# A nanobody against a staphylococcal replication initiator domain

The nanobody covered a mixed surface on the replication initiator A N-terminal domain-containing protein from Staphylococcus: a patch of isoleucines, a polar loop, the edges of two strands and a group of acidic side chains.

Target sequence: MGQPNTKHFVIDKILFEKEEYRSLSDGAKLTYGILDDYIKVAIDNKWIDQDGIYIWISSEQLGYILNKSNNTVSKIKKELEEVGLLKQKRVGRSQPNKLYIAEPTE

Starting nanobody: EVQLVESGGGLVQPGGSLRLSCAASDYLVSLFLIGWYRQAPGKGREFVAAITSDGTLLYADSVKGRFTISRDNSKNTVYLQMNSLRAEDTAVYYCAAARGRSTRFSYWGQGTQVTVSS

All structures and effects on binding here were a model's predictions, presumably reasonable but never measured. Numbering is sequential along each chain and follows no antibody scheme.

At the start, binder CDR3 residues 101 to 105 ran from the acidic group past the strands to the loop, while CDR1, CDR2 and the framework met the isoleucines and the loop. Each mutant was built on, and compared with, the best binder so far, called the reference.

## Leucine 33 to valine, alanine 50 to tryptophan, phenylalanine 105 to glutamine

Binder Leu33 had rested on target Ile53, Ala50 had grazed target Ile48, and Phe105 had lain against target Asp51 and Gly52. Introducing these edits sharply decreased predicted affinity. No reliable complex emerged, so lost hydrophobic packing and crowding by tryptophan both remained possible causes.

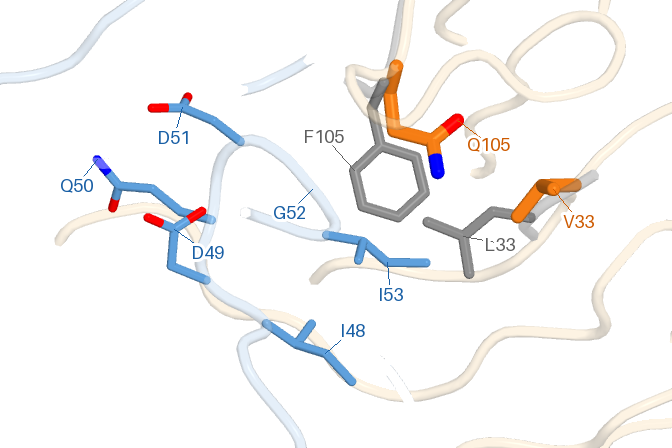
Phenylalanine 105 to glutamine and leucine 33 to valine by target Ile48 through Ile53, with old side chains gray, new ones orange and target residues blue. These views use one predicted model apiece and draw its polar contacts as dashes; the description keeps to bonds found in a majority of the models.

## Leucine 33 to glycine, glycine 100 to arginine

Binder Leu33 had contacted target Ile53, and Gly100 had just reached target Glu103. Together the edits strongly disfavored modelled binding and left the nanobody's placement uncertain. Removing the leucine side chain or restricting a flexible CDR3 glycine could have been responsible.

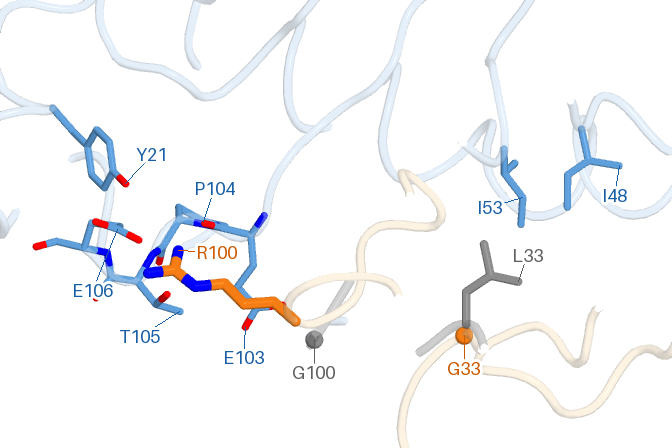
Glycine 100 to arginine and leucine 33 to glycine, overlaid on the reference pose near target Ile48, Ile53 and Glu103.

## Leucine 58 to isoleucine, serine 102 to arginine

Binder Leu58 had leaned on target Lys46 and Ile48, while Ser102 had touched target Ala102 and hydrogen-bonded to the target's Glu103 backbone. The computed verdict was strongly destabilizing for binding. No dependable pose was found; perhaps arginine was too large for a site so close to the target's main chain.

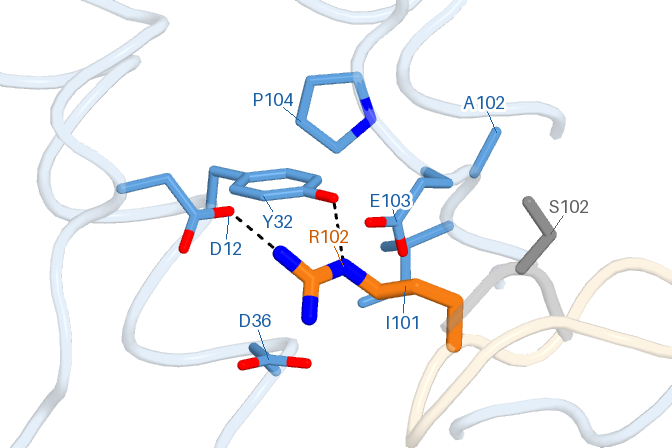
Serine 102 to arginine near target Ala102 and Glu103.

## Leucine 58 to glutamine, arginine 99 to histidine, serine 102 to arginine

Binder Leu58 and Ser102 had held those same contacts, and Arg99 had brushed target Glu103. This mutant showed a large loss in predicted affinity and could not be placed reliably. The recurrence cast suspicion on binder Arg102, though position 58 had changed both times.

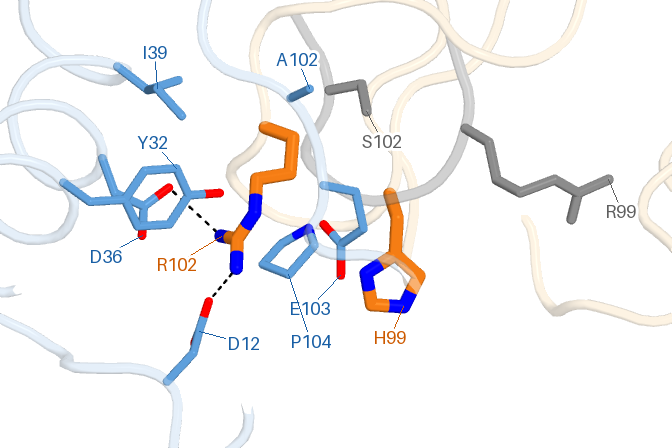
Serine 102 to arginine and arginine 99 to histidine near target Asp36, Ala102 and Glu103.

## Leucine 58 to serine, phenylalanine 105 to asparagine

Both binder residues had covered the target's loop, Leu58 at Lys46 and Ile48, Phe105 at Asp51 and Gly52. When the edits went in, expected affinity fell steeply. The model settled on no clear arrangement, plausibly because the smaller, polar side chains buried too little of the loop.

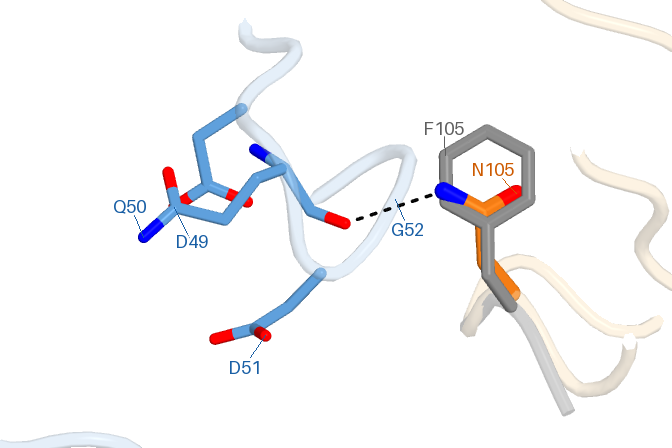
Phenylalanine 105 to asparagine beside target Asp49 through Gly52.

## Threonine 103 to methionine

Binder Thr103 had nestled against target Ile39 and Ile53, bonding through both backbone and hydroxyl to the main chain of target Ile53 and Ile101. Introducing methionine greatly decreased predicted affinity, leaving no trustworthy pose. A longer side chain without a hydroxyl probably could not meet the site's needs for fit and hydrogen bonding.

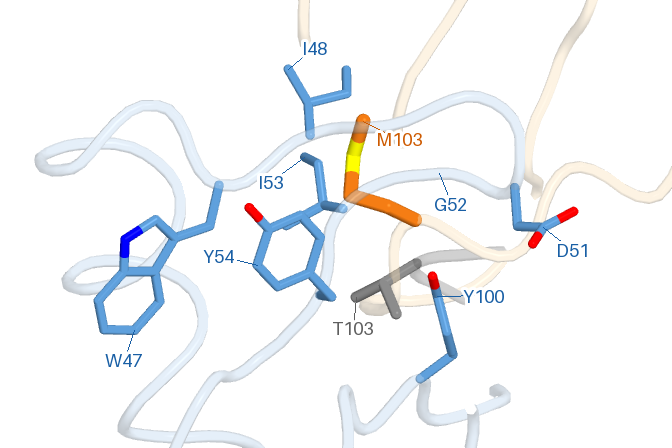
Threonine 103 to methionine, overlaid on the reference pose near target Ile53, Tyr54 and Tyr100.

## Threonine 52 to serine, threonine 56 to valine, phenylalanine 105 to leucine

Binder Thr52 had skimmed target Ile43, Thr56 had packed against it, and Phe105 had covered target Asp51 and Gly52. These edits disfavored modelled binding. The Ile43 contacts survived, and binder Leu105 kept the backbone bond to Asp51 but stopped packing against it. That suggested a flat ring suited the loop better, although the edit was not isolated.

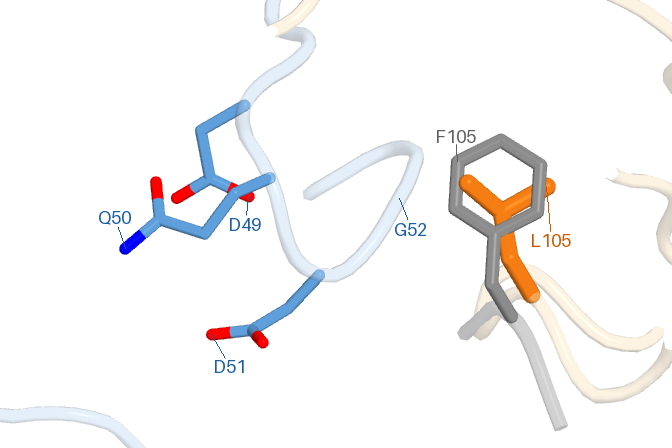
Phenylalanine 105 to leucine beside target Asp51 and Gly52.

## Threonine 103 to isoleucine

Binder Thr103 had bridged the target's strands at Ile53 and Ile101. Isoleucine was computed to be severely destabilizing for binding, with no credible complex. It kept threonine's branching but replaced the hydroxyl with an ethyl group, pointing to lost hydrogen bonds, excess bulk or both.

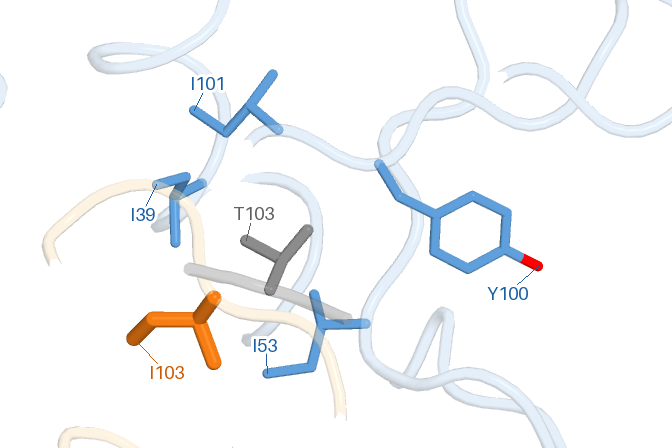
Threonine 103 to isoleucine, overlaid on the reference pose among target Ile39, Ile53 and Ile101.

## Arginine 104 to leucine

Binder Arg104 had lain against target Tyr100 and Lys87, close to the lysine's positive charge. The mutant showed a large gain in predicted affinity and became the reference. Leucine kept both contacts and added target Asp51, although binder Phe32 left target Ile39 and Ile53. Relieving charge repulsion while preserving packing was the likely benefit.

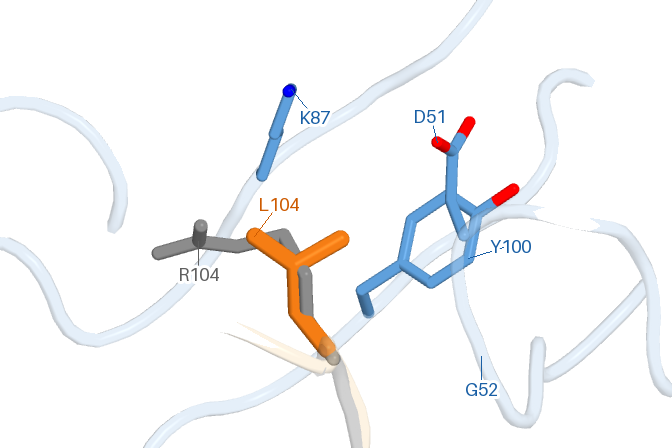
Arginine 104 to leucine among target Asp51, Lys87 and Tyr100.

## Tyrosine 59 to leucine, glycine 100 to alanine

Binder Tyr59 had made no lasting target contact, and Gly100 had only grazed target Glu103. With these edits, expected affinity fell. Leu59 brushed target Lys46 and Ala100 still grazed Glu103, while binder Leu58 and Arg101 lost packing on target Ile48 and Asp36, respectively. The harm may thus have come through displaced neighbors.

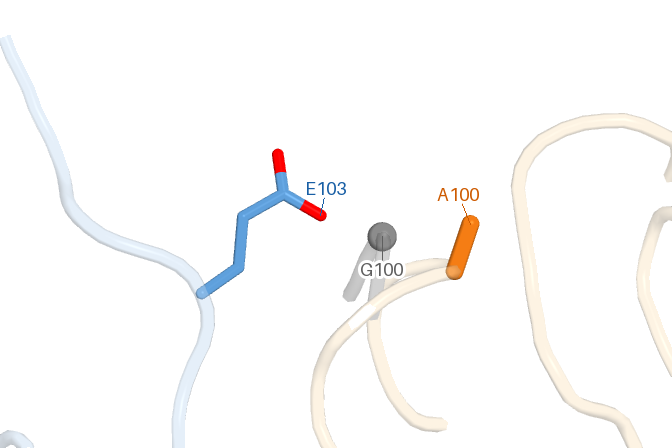
Glycine 100 to alanine beside target Glu103.

## Leucine 31 to tyrosine, phenylalanine 105 to tyrosine

Binder Leu31 had lacked a consistent target partner; Phe105 had touched target Gly52 and shared a backbone bond with target Asp51. Introducing the tyrosines increased predicted affinity, and both were carried forward. Tyr105 kept the bond and spread over target Gln50, Asp51 and Gly52, though binder Leu58 and Arg101 again lost some packing. Tyr31 found no steady partner, making broader loop coverage the likelier, but unproven, explanation.

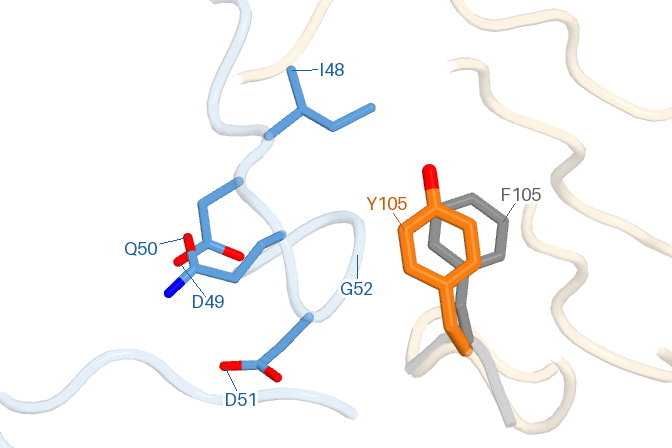
Phenylalanine 105 to tyrosine along target Gln50, Asp51 and Gly52.

## Leucine 33 to phenylalanine, tyrosine 105 to arginine

In this reference, binder Leu33 had touched target Ile48, Gly52 and Ile53, and Tyr105 had covered the loop. The pair of edits strongly disfavored modelled binding. Phe33 retained both isoleucines, but Arg105 held no stable contact. Binder Leu104 also left target Asp51, and binder Asp61 lost a salt bridge to target Lys46. Arginine apparently could not replace the ring, despite the loop's aspartates.

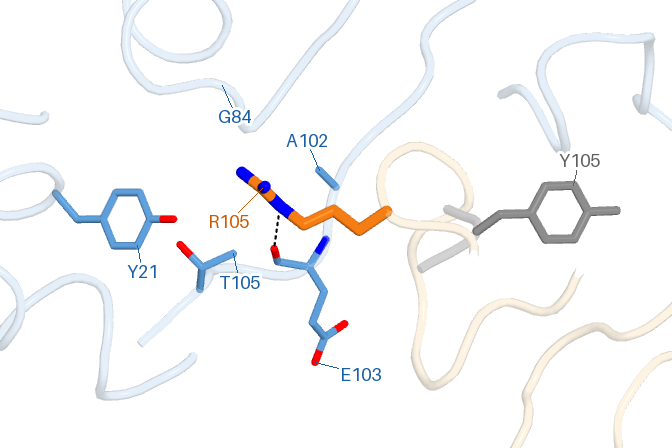
Tyrosine 105 to arginine, with the reference binder overlaid on the new pose near target Gly84, Ala102 and Glu103.

## Arginine 101 to lysine

Binder Arg101 had formed salt bridges with target Asp12 and Asp36 and bonded through its backbone to target Glu103. The computed verdict was roughly neutral, and arginine stayed. Lysine preserved these interactions and added packing on target Tyr32 and Asp36, suggesting that either long, positive side chain could serve.

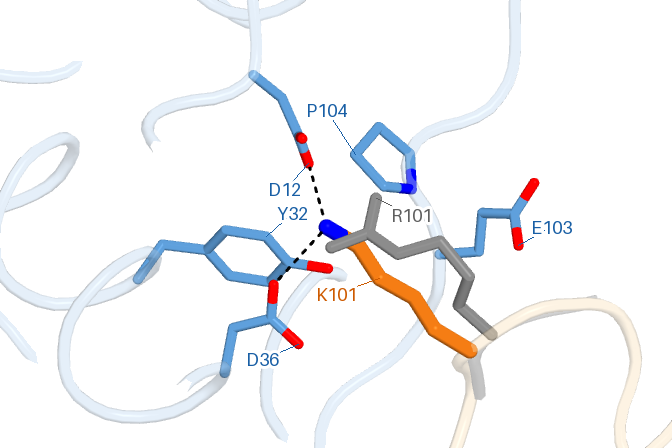
Arginine 101 to lysine among target Asp12, Tyr32, Asp36 and Glu103.

## Isoleucine 34 to valine, serine 53 to arginine, leucine 104 to tyrosine

Of these binder residues, only Leu104 had steadily touched the target, at Asp51, Lys87 and Tyr100. The mutant gained predicted affinity, and all three edits entered the reference. Tyr104 kept the same partners, Val34 and Arg53 made no steady contact, and binder Thr52 and Thr56 gained packing on target Ile43. The ring may have fitted better, or CDR2 may have settled closer; the contributions were not separated.

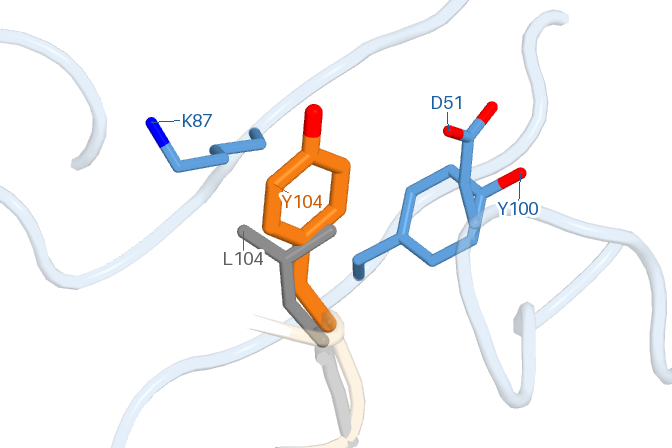
Leucine 104 to tyrosine among target Asp51, Lys87 and Tyr100.

## Threonine 56 to valine

Binder Thr56 had rested on target Ile43. When valine went in, expected affinity held about level, and threonine was retained. The similarly shaped valine made the same contact, so the hydroxyl seemed dispensable here.

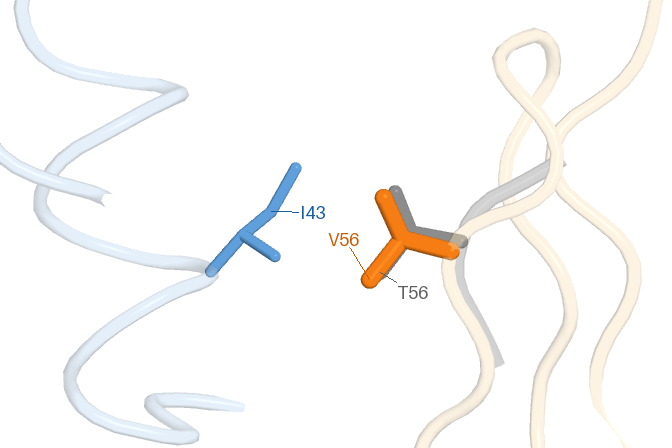
Threonine 56 to valine beside target Ile43.

## Threonine 103 to histidine

The hydroxyl of binder Thr103 had still bonded to the backbone of target Ile53 and Ile101. Introducing histidine sharply decreased predicted affinity. The backbone-to-backbone bonds persisted and the ring touched target Ile39 and Ile101, but the side-chain bonds and Ile53 packing vanished. As with methionine and isoleucine, the site appeared to need a compact side chain bearing a hydroxyl.

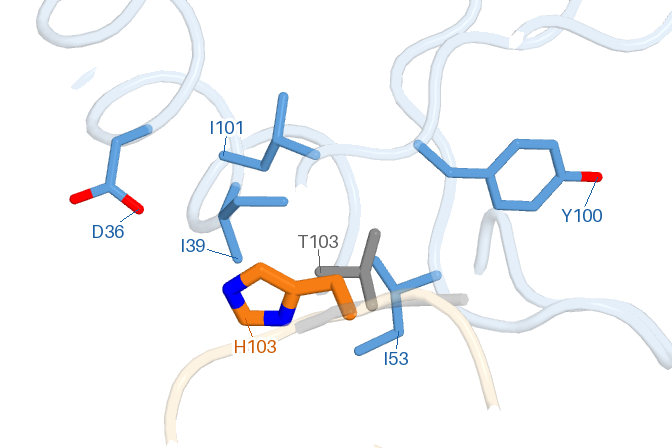
Threonine 103 to histidine among target Ile39, Ile53 and Ile101.

## Glycine 100 to asparagine, tyrosine 105 to glycine

Binder Gly100 had skimmed target Glu103, and Tyr105 had spanned target Gln50 through Gly52. These edits heavily disfavored modelled binding, and no convincing pose remained. Stripping away the ring was a plausible cause, although every mutant that replaced binder Gly100 had also lost ground.

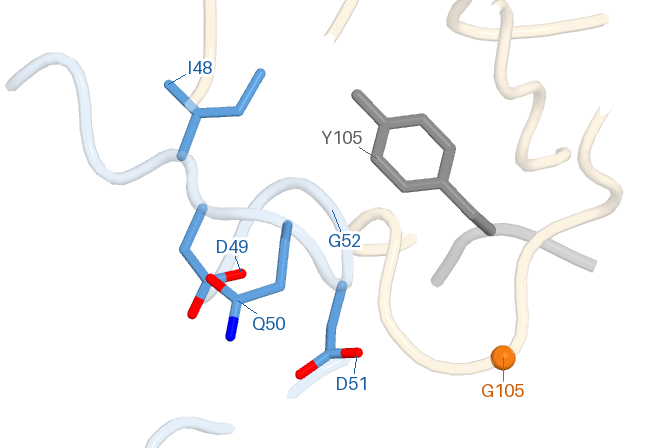
Tyrosine 105 to glycine, overlaid on the reference pose by target Ile48 through Gly52.

## Arginine 99 to lysine, arginine 101 to phenylalanine, tyrosine 105 to lysine

Binder Arg99 had brushed target Glu103, Arg101 had paired with target Asp12 and Asp36, and Tyr105 had covered the loop. The computed verdict was strongly destabilizing for binding. The nanobody shifted: Phe101 moved onto target Ile39 and Ile53, Lys105 scarcely reached target Gly84, and Lys99 still brushed Glu103. Binder Tyr37 also lost target Asp49. Without its salt bridges and loop-covering ring, CDR3 seemed to slip out of register.

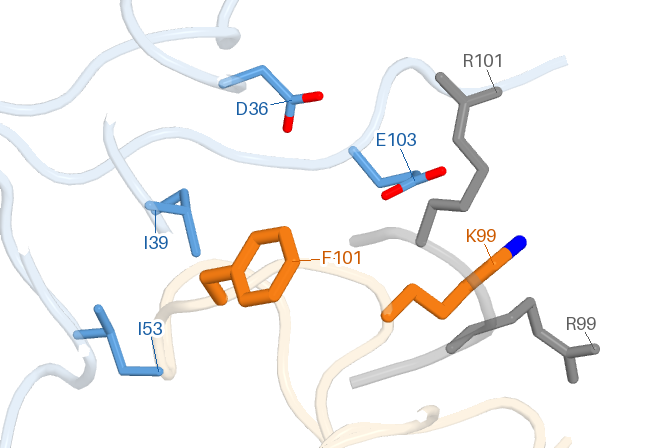
Arginine 101 to phenylalanine and arginine 99 to lysine, with the reference binder overlaid on the new pose near target Asp36, Ile39, Ile53 and Glu103.

## The resulting design

The best design came from the mutant combining isoleucine 34 to valine, serine 53 to arginine and leucine 104 to tyrosine, and it inherited Tyr31 and Tyr105. Its interface was confidently modelled, and its predicted binding was far better than the starting nanobody's.

Final sequence: EVQLVESGGGLVQPGGSLRLSCAASDYLVSYFLVGWYRQAPGKGREFVAAITRDGTLLYADSVKGRFTISRDNSKNTVYLQMNSLRAEDTAVYYCAAARGRSTYYSYWGQGTQVTVSS

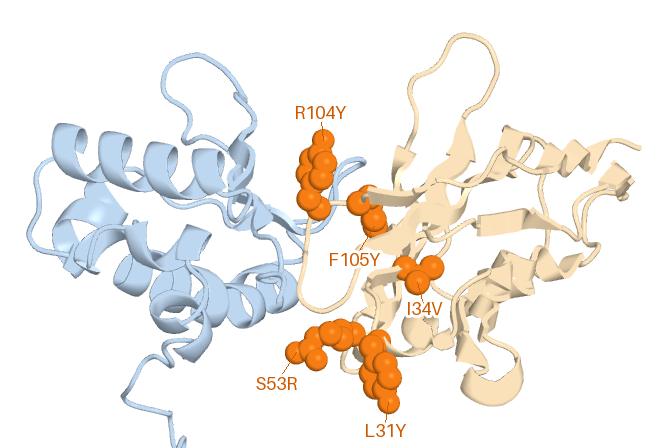
The whole final complex, with the target pale blue, the binder pale orange and side chains that differ from the start as orange spheres.

## What this target wants from a binder

The predictions favored an interface carried by binder residues 101 to 105. Thr103 was the clearest requirement, its hydroxyl reaching the backbone of both target strands. Position 101 accepted arginine or lysine opposite target Asp12 and Asp36. Position 104 did better uncharged, as leucine or tyrosine, beside target Lys87 and Tyr100. An aromatic ring at 105 over target Gln50 through Gly52 and a small serine at 102 also appeared favored, though neither position was edited alone.

Around this core, binder Leu33, Phe47, Thr52, Thr56 and Leu58 covered the target's isoleucines, with valine tolerated at 56, and binder Tyr37 held the backbone of target Asp49. The predictions argued against larger side chains at binder position 103 and positive charge at 104 and, less directly, against arginine at 102, replacing Leu33 or Gly100, and removing the charge at 101 or the ring at 105.